# Reading an antibody interface with a bacterial immunity protein, change by change

The target is a bacterial Immunity protein 35 domain-containing protein, or possibly one domain of it: MTDLLTLAFEWRKSNGYIDKGGVIVLLDYEIQGWVDLLRNPEHWEPGCIAITEDGTLYKAIGGNSYDGADRWQILEKI

The starting binder is an antibody Fv: VH: EVQLVESGGGLVQPGGSLRLSCAASGFTVSDNYIHWVRQAPGKGLEWVASILPSEGDISYADSVKGRFTISADTSKNTAYLQMNSLRAEDTAVYYCARQLDIDGEVYPWFGPIGYWGQGTLVTVSS VL: DIQMTQSPSSLSASVGDRVTITCRASQSILSALAWYQQKPGKAPKLLIYSASTLQSGVPSRFSGSRSGTDFTLTISSLQPEDFATYYCQQSRSGITFGQGTKVEIK

This is the structural model for those sequences.
Amino acid sequence: MTDLLTLAFEWRKSNGYIDKGGVIVLLDYEIQGWVDLLRNPEHWEPGCIAITEDGTLYKAIGGNSYDGADRWQILEKI
Amino acid sequence: EVQLVESGGGLVQPGGSLRLSCAASGFTVSDNYIHWVRQAPGKGLEWVASILPSEGDISYADSVKGRFTISADTSKNTAYLQMNSLRAEDTAVYYCARQLDIDGEVYPWFGPIGYWGQGTLVTVSS
Amino acid sequence: DIQMTQSPSSLSASVGDRVTITCRASQSILSALAWYQQKPGKAPKLLIYSASTLQSGVPSRFSGSRSGTDFTLTISSLQPEDFATYYCQQSRSGITFGQGTKVEIK
Repeated sequence: MTDLLTLAFEWRKSNGYIDKGGVIVLLDYEIQGWVDLLRNPEHWEPGCIAITEDGTLYKAIGGNSYDGADRWQILEKI
Repeated sequence: EVQLVESGGGLVQPGGSLRLSCAASGFTVSDNYIHWVRQAPGKGLEWVASILPSEGDISYADSVKGRFTISADTSKNTAYLQMNSLRAEDTAVYYCARQLDIDGEVYPWFGPIGYWGQGTLVTVSS
Repeated sequence: DIQMTQSPSSLSASVGDRVTITCRASQSILSALAWYQQKPGKAPKLLIYSASTLQSGVPSRFSGSRSGTDFTLTISSLQPEDFATYYCQQSRSGITFGQGTKVEIK
């Protein structure tokens, strides 16, 4: 968890996305991208973690690796 | 208005060299992925090379590695394709193209190609 | 490299017909797929990106869909200006085009 937050912050710092909002999407500790608003769960594999700039986490759940995920679910407090 | 204009095509002998230019207007070459895509007569599209000049990010198709060099001159807002050791199978129309930036999304892989030039014909004589 | 297998290679259709063209990726590309239209002597034109998002200025009779690694371009009611060659393109790992589908007047 702390590693995911660190990865997301360092990506924002390196790419100029500090204070740009949106979410960083990761899968298996690898950056998958940045999007301005959480949407289109079917564009992501189930198990992707989306992290907001203030540190809120979402998980892509349902579906499968060929069709993509069904929805984003907010994770409980960490 | 986004425009890309290719030039430098022509007839060349096998083993020869040719330099294609892609003059851009309506955007800065430095901040955009520029692609070269070719199409042999009567055939489909084949990606050749890509550059993101601000990052120095360059990629080539296996069929051209070691023979072709993509570059950019940001002061002239122009991309180039230096083609060496040309072969008959390199005969094609060569398009210069700009990747579409998808609003609100950034990925570590390439994206769709939103803007294309008119193409320039390269003929490698048999 | 990711292979894109496009089918059919060609088809004949009449104005007003519903036309469906498919592409299959050799491995998962998620939604990193675009569709292009190309008329003779012209550069390709982007129609659809991200599998199903319509490019600005493209008529709503064009649509795209995805099921796993199978992607479909649909023209709901073919118009005279739609007779062209169509290409799919993946961008998840490098760039690969399908071999094209020529849509001809019946």

Binder residues carry H: for the heavy chain or L: for the light, and target residues have no prefix. Numbering is sequential along each chain. All structures and outcomes here come from computation, and none from experiment.

The site includes a strand from Ile31 to Val35, with Trp11 and Tyr17 nearby, a stretch from Asp36 to Glu45, and a loop from Ser65 to Gly68. At the start, CDR-H3 lies along the strand, making backbone hydrogen bonds to Trp34 and Asp36 and a salt bridge to Arg39. CDR-L1 rests against His43, Trp44 and Glu45, while the light-chain framework meets Glu42, Tyr66 and Asp67. Each variant is built on the running best and compared with it.

## 1. What does H:D103E + L:S31V do to the starting design?

Predicted binding is improved, and this variant becomes the running best. In CDR-H3, H:Glu103 only grazes Arg39, as the shorter aspartate did. In CDR-L1, L:Val31 lies against His43, as serine did. A nonpolar side chain may suit the histidine ring better, but the contacts are the same and neither change is tested alone.

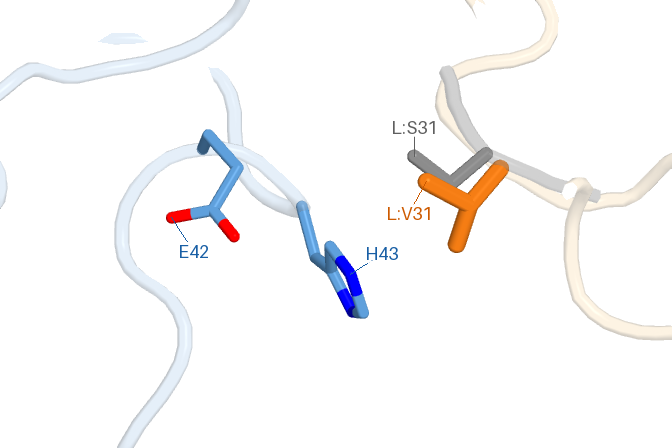
L:S31V is shown near Glu42 and His43, with the old side chain gray, the new one orange and target residues blue. Dashes in these pictures mark polar contacts in a single prediction; the discussion ignores those that don't recur across predictions.

## 2. How does CDR-H3 respond to H:E105G + H:Y107L?

The pair is predicted to be tolerated, with no clear gain, so the running best stays. Glycine at H:105 gives up the Arg39 salt bridge and the packing on Val35. H:Leu107 keeps the tyrosine's contact with Trp44 and adds Gly33 and Val35.

Elsewhere, H:Val106 loses its packing against Trp11 and Trp34, while H:Glu55 gains a hydrogen bond to Tyr17 and H:Glu103 bonds to Arg39 and His43. These gains and losses may roughly cancel.

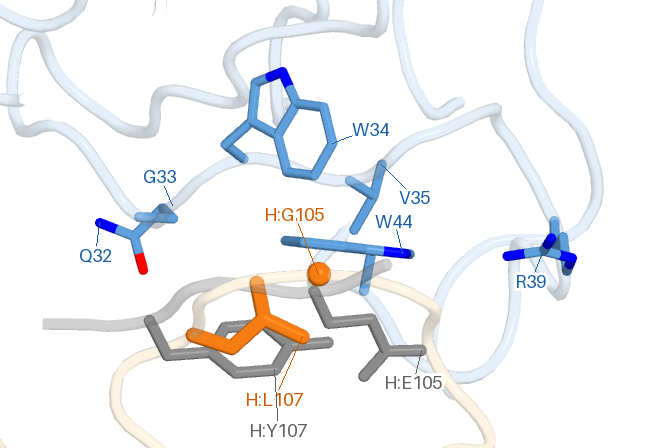
H:E105G + H:Y107L is shown with the Gln32 to Val35 strand, Arg39 and Trp44.

## 3. What happens when H:G104I puts a branched side chain in CDR-H3?

Predicted binding is sharply reduced. H:Gly104 makes a backbone-to-backbone hydrogen bond with Asp36, but with isoleucine there the complex cannot be modelled reliably. Glycine fits tight spaces and adopts backbone angles that other residues resist, and either property could matter here.

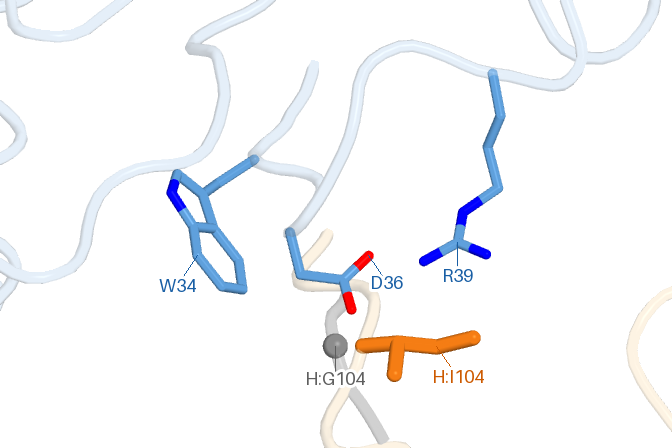
H:G104I is shown beside Trp34, Asp36 and Arg39.

## 4. And what of an unbranched side chain, in H:G104M?

This variant is far inferior by the score. Methionine is more flexible than isoleucine, yet it too leaves no dependable binding arrangement in place of the glycine's bond to Asp36. Branching alone therefore seems not to be the problem.

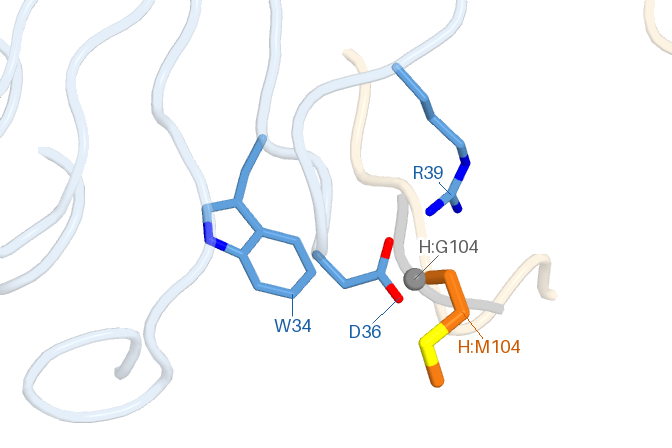
H:G104M is shown with Trp34, Asp36 and Arg39.

## 5. What follows from H:P108G + L:R92M?

Together they are predicted to be highly damaging. In the running best, H:Pro108 of CDR-H3 rests on Gln32, which L:Arg92 of CDR-L3 just brushes. The variant has no trustworthy placement on the target. Glycine may loosen the heavy-chain loop, and methionine removes a positive charge, but their effects cannot be separated.

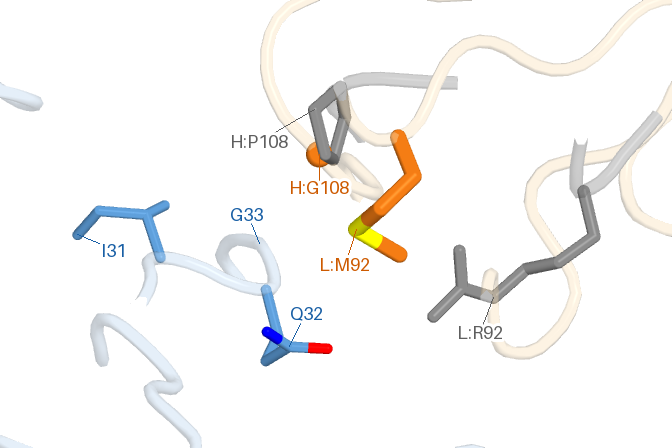
H:P108G + L:R92M is shown with Ile31, Gln32 and Gly33.

## 6. How do two smaller residues fare in H:Y107G + L:L30V?

The pair is predicted to diminish binding. H:Tyr107 and CDR-L1's L:Leu30 both press on Trp44. Glycine barely reaches it, and valine keeps only the leucine's contact with His43. H:Glu105 leaves Arg39 for His43 and Trp44, apparently without making up the loss. Uncovering the large indole ring from both chains is a plausible cause.

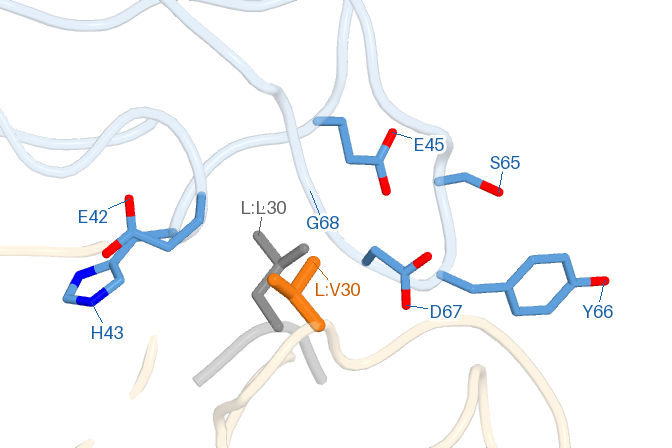
L:L30V is shown with Glu42, His43, Glu45 and the Ser65 to Gly68 loop.

## 7. Where does H:G104N + L:L30I lead?

Predicted binding is reduced. H:Asn104 preserves the backbone bond to Asp36 and also packs against that residue. Asparagine adopts glycine-like backbone angles more readily than most residues, which may be why a bound structure survives. Meanwhile, L:Ile30 keeps His43 but loses Trp44, and the H:Glu105 salt bridge to Arg39 disappears. Either change could be responsible.

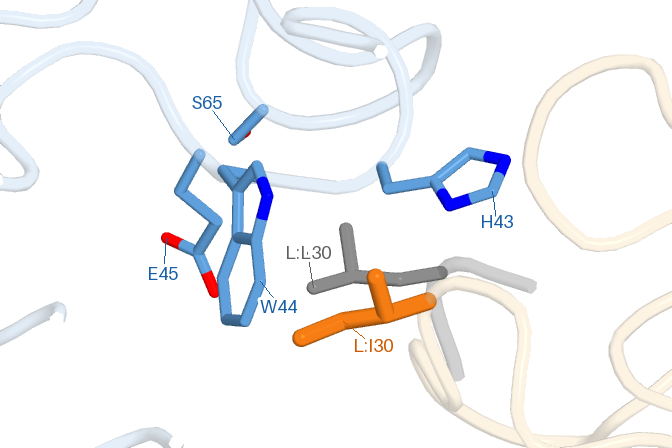
L:L30I is shown with His43, Trp44, Glu45 and Ser65.

## 8. What comes of H:G104R + H:W109T in CDR-H3?

The variant is predicted to be severely damaging, and no credible complex emerges. Arginine replaces the glycine bonded to Asp36, and threonine replaces a tryptophan lying on Gln32. Although arginine could in principle pair with Asp36, the earlier results at H:104 suggest that its bulk could be enough to explain this one.

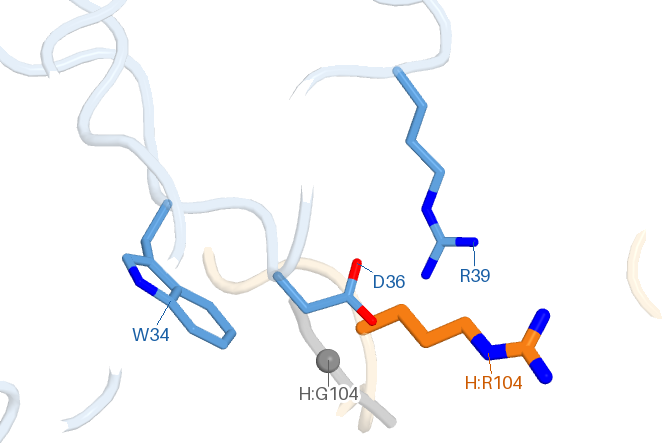
H:G104R is shown near Trp34, Asp36 and Arg39.

## 9. What does H:P108V do on its own?

It is predicted to boost binding, and it joins the running best. Proline packs on Gln32 but has no backbone NH to donate. H:Val108 keeps that packing, reaches Ile31 and forms a backbone-to-backbone hydrogen bond with Gln32. Next door, H:Trp109 gains contact with Trp44. Valine favors extended backbones, so it probably helps CDR-H3 pair with more of the target's strand.

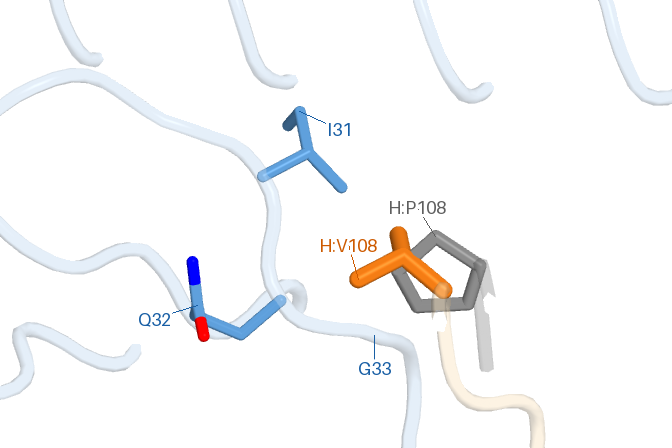
H:P108V is shown alongside Ile31, Gln32 and Gly33.

## 10. What is the effect of H:E55D in CDR-H2?

Predicted binding is essentially unchanged, and the change is not kept. Neither glutamate nor aspartate holds a steady contact with the target here, so shortening the side chain while keeping its charge probably alters little.

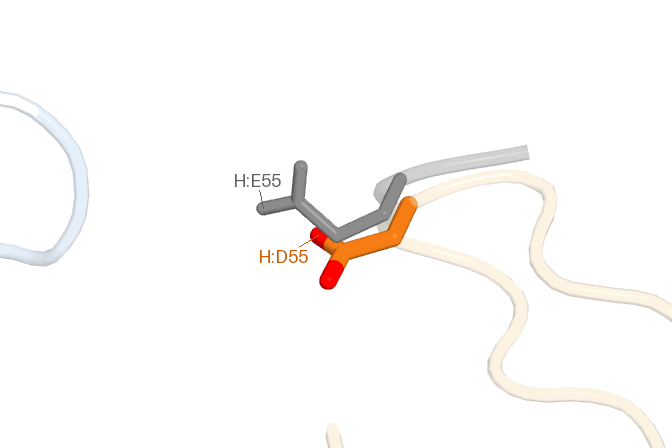
H:E55D is shown, with no target residue close enough to draw.

## 11. How does a polar residue do in CDR-L1, with L:L30N?

The variant is inferior by the score. L:Leu30 packs against His43, Trp44 and Glu45. Asparagine keeps only His43, adding a hydrogen bond to its backbone. H:Trp109 also loses Trp44, and L:Ser28 loses its bond to the Ser65 backbone, while H:Glu105 gains bonds to Asn40 and His43. The new polar contacts seem a poor exchange for nonpolar cover over Trp44.

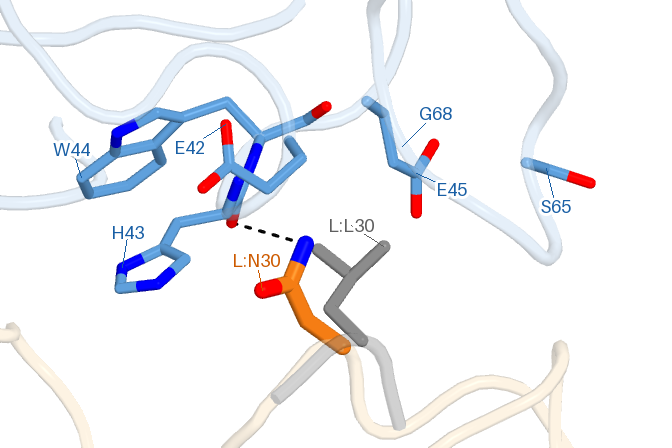
L:L30N is shown with Glu42 to Glu45, Ser65 and Gly68.

## 12. What should we expect from H:Q99A + L:V31S?

Predicted binding is greatly reduced. Position H:99, at the base of CDR-H3, has no lasting target contact as glutamine or alanine, and L:31 meets His43 as valine or serine. The contacts do not explain the drop. Glutamine may support the loop's shape, valine may cover His43 better, or both.

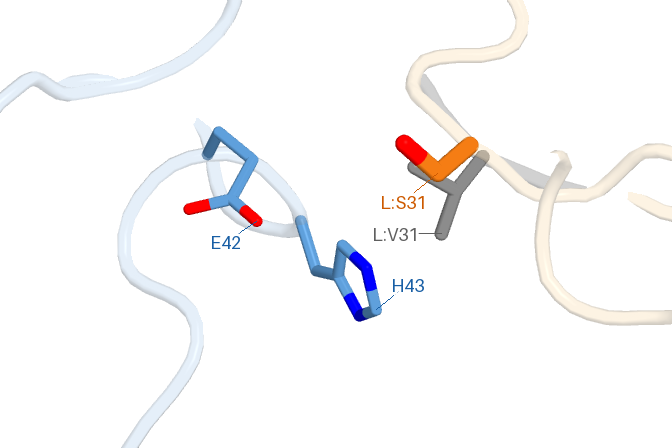
L:V31S is shown next to Glu42 and His43.

## 13. How does the interface take H:W109N + L:L30R?

The pair is predicted to diminish binding severely, leaving the antibody's position on the target uncertain. H:Trp109 and L:Leu30 both lie against Trp44, and both become polar. Arginine might be expected to suit nearby Glu45, but any such attraction appears insufficient. Lost nonpolar packing is a likely cause, though each change's share is unknown.

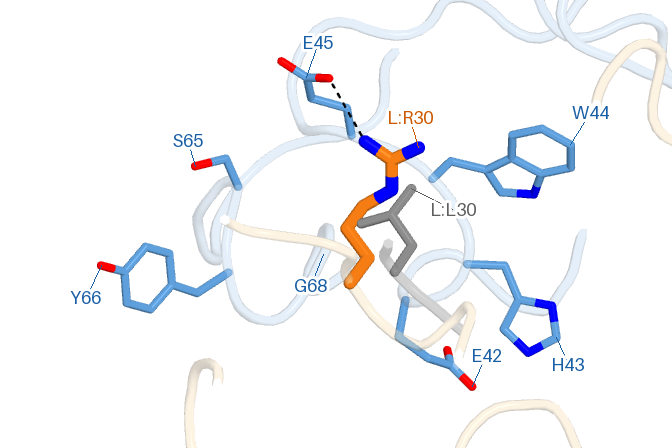
L:L30R is shown with Glu42 to Glu45, Ser65, Tyr66 and Gly68.

## 14. What happens when H:E105A removes a charge from CDR-H3?

The change is predicted to be tolerated but offers no advantage, so glutamate stays. The salt bridge to Arg39 goes, and alanine only skims Trp34 and Val35. Arg39 instead forms a hydrogen bond with the backbone of H:Gly104. As variant 2 also suggests, this salt bridge appears replaceable.

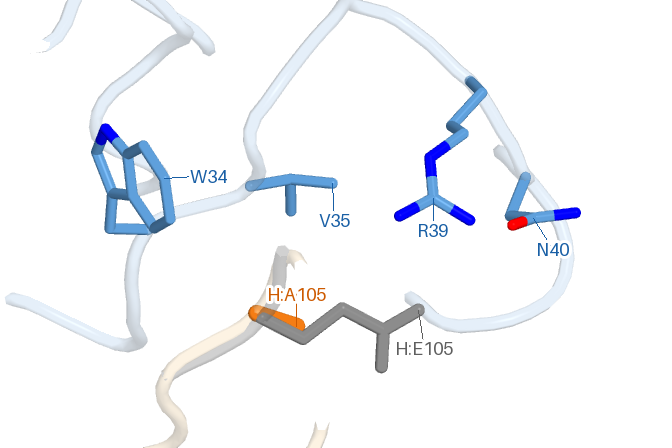
H:E105A is shown with Trp34, Val35, Arg39 and Asn40.

## 15. How much does one hydroxyl matter in H:Y107F?

Predicted binding is greatly improved, making this the new running best. Both rings pack on Trp44. The visible difference is at H:Glu105, which trades its Arg39 salt bridge for hydrogen bonds to Asn40 and His43 and packing on Val35.

Removing the hydroxyl may spare a polar group an unfavorable environment and let the loop settle. The new hydrogen bonds are unlikely to be the whole explanation, since they also appear in the inferior variant 11.

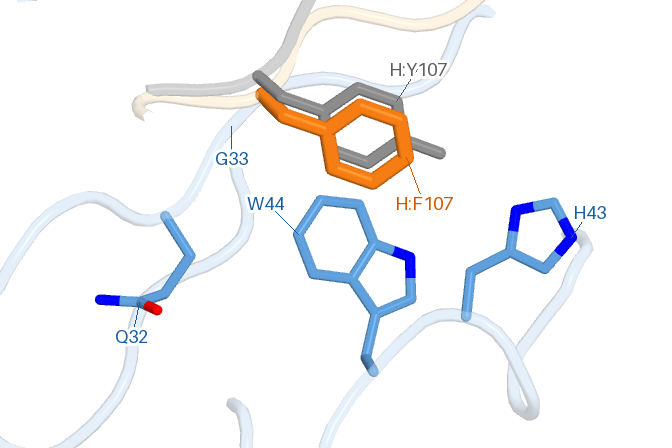
H:Y107F is shown with Gln32, Gly33, His43 and Trp44.

## 16. What results from H:F107Y + L:L30S?

This variant is much inferior by the score. Tyrosine still meets Trp44, but H:Glu105 returns to Arg39 and lets go of Asn40 and His43. L:Ser30 exchanges the leucine's packing on Trp44 and Glu45 for a hydrogen bond to the His43 backbone, and L:Ser28 loses Tyr66. Both changes probably contribute, since one undoes variant 15 and the other resembles variant 11.

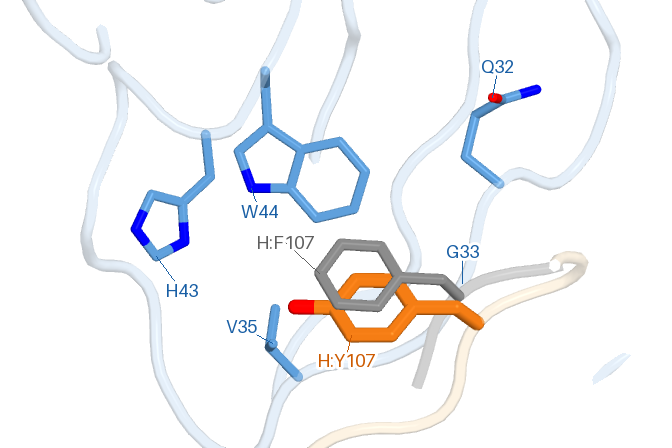
H:F107Y is shown with Gln32, Gly33, Val35, His43 and Trp44.

## 17. What does H:E103W + L:V31S bring?

The combination is predicted to be strongly damaging. Tryptophan at H:103 makes only glancing contact with Arg39, like glutamate, and L:Ser31 still sits against His43, so the contacts offer no explanation. Both variants that restore this serine fare much worse. That points toward valine at L:31, but each carries a second change.

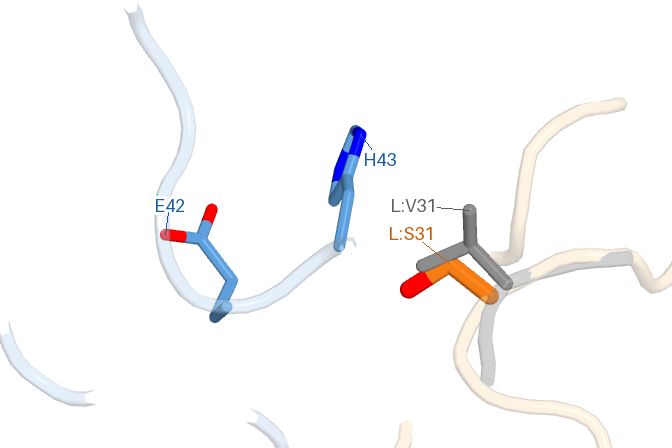
L:V31S is shown beside Glu42 and His43.

## 18. How does a larger residue in CDR-H3 fare, with H:V106W?

Predicted binding is reduced, and valine stays. H:Val106 nestles among Trp11, Tyr17 and Trp34. Tryptophan keeps the Trp11 contact and the backbone bond to Trp34, and adds Gly33, but no longer packs on Tyr17 or Trp34. H:Val108 loses Ile31, and H:Glu105 switches from Asn40 and His43 to Arg39. The indole seems too large for this aromatic pocket and may displace its neighbors.

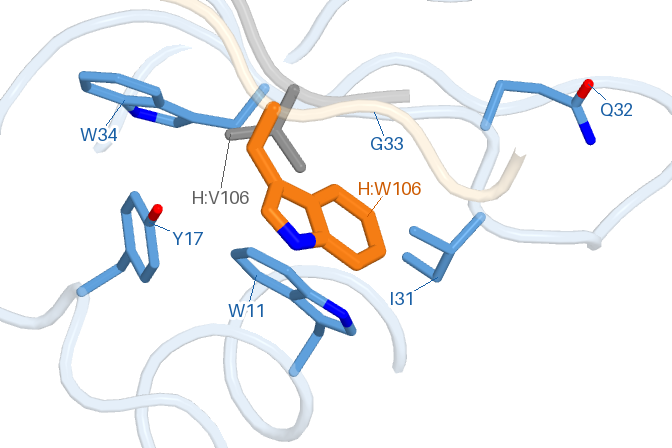
H:V106W is shown with Trp11, Tyr17 and the Ile31 to Trp34 strand.

## What does this target want from a binder?

The best design overall is variant 15, which carries H:D103E + H:Y107F + H:P108V + L:S31V. It is far superior to the start by the score, and its interface is predicted with confidence.

Its sequence is: VH: EVQLVESGGGLVQPGGSLRLSCAASGFTVSDNYIHWVRQAPGKGLEWVASILPSEGDISYADSVKGRFTISADTSKNTAYLQMNSLRAEDTAVYYCARQLDIEGEVFVWFGPIGYWGQGTLVTVSS VL: DIQMTQSPSSLSASVGDRVTITCRASQSILVALAWYQQKPGKAPKLLIYSASTLQSGVPSRFSGSRSGTDFTLTISSLQPEDFATYYCQQSRSGITFGQGTKVEIK

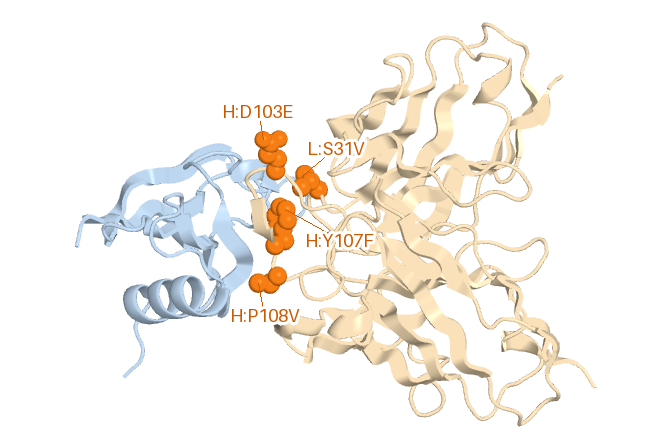
The whole final complex is shown with the target pale blue, the binder pale orange and side chains that differ from the start as orange spheres.

The predictions favor a CDR-H3 that runs along the target's strand, with backbone hydrogen bonds from H:104 to Asp36, H:106 to Trp34 and H:108 to Gln32. That calls for glycine at H:104, compact valine among the aromatic rings at H:106, and valine in preference to proline at H:108.

They also favor nonpolar cover around Trp44 and His43: phenylalanine at H:107, leucine at L:30 and, on less direct evidence, tryptophan at H:109 and valine at L:31. The light chain completes the modelled interface through L:Ser28, L:Arg66, L:Gly68 and L:Thr69 at the Ser65 to Asp67 segment, all untested here, and through a salt bridge from L:Arg92 to Glu45.

The modelled outcomes argue against bulk at H:104 or H:106, a hydroxyl on the H:107 ring, and trading packing at L:30 for a hydrogen bond. The Arg39 salt bridge appears optional, while backbone pairing and close nonpolar fit are what the predictions most consistently favor.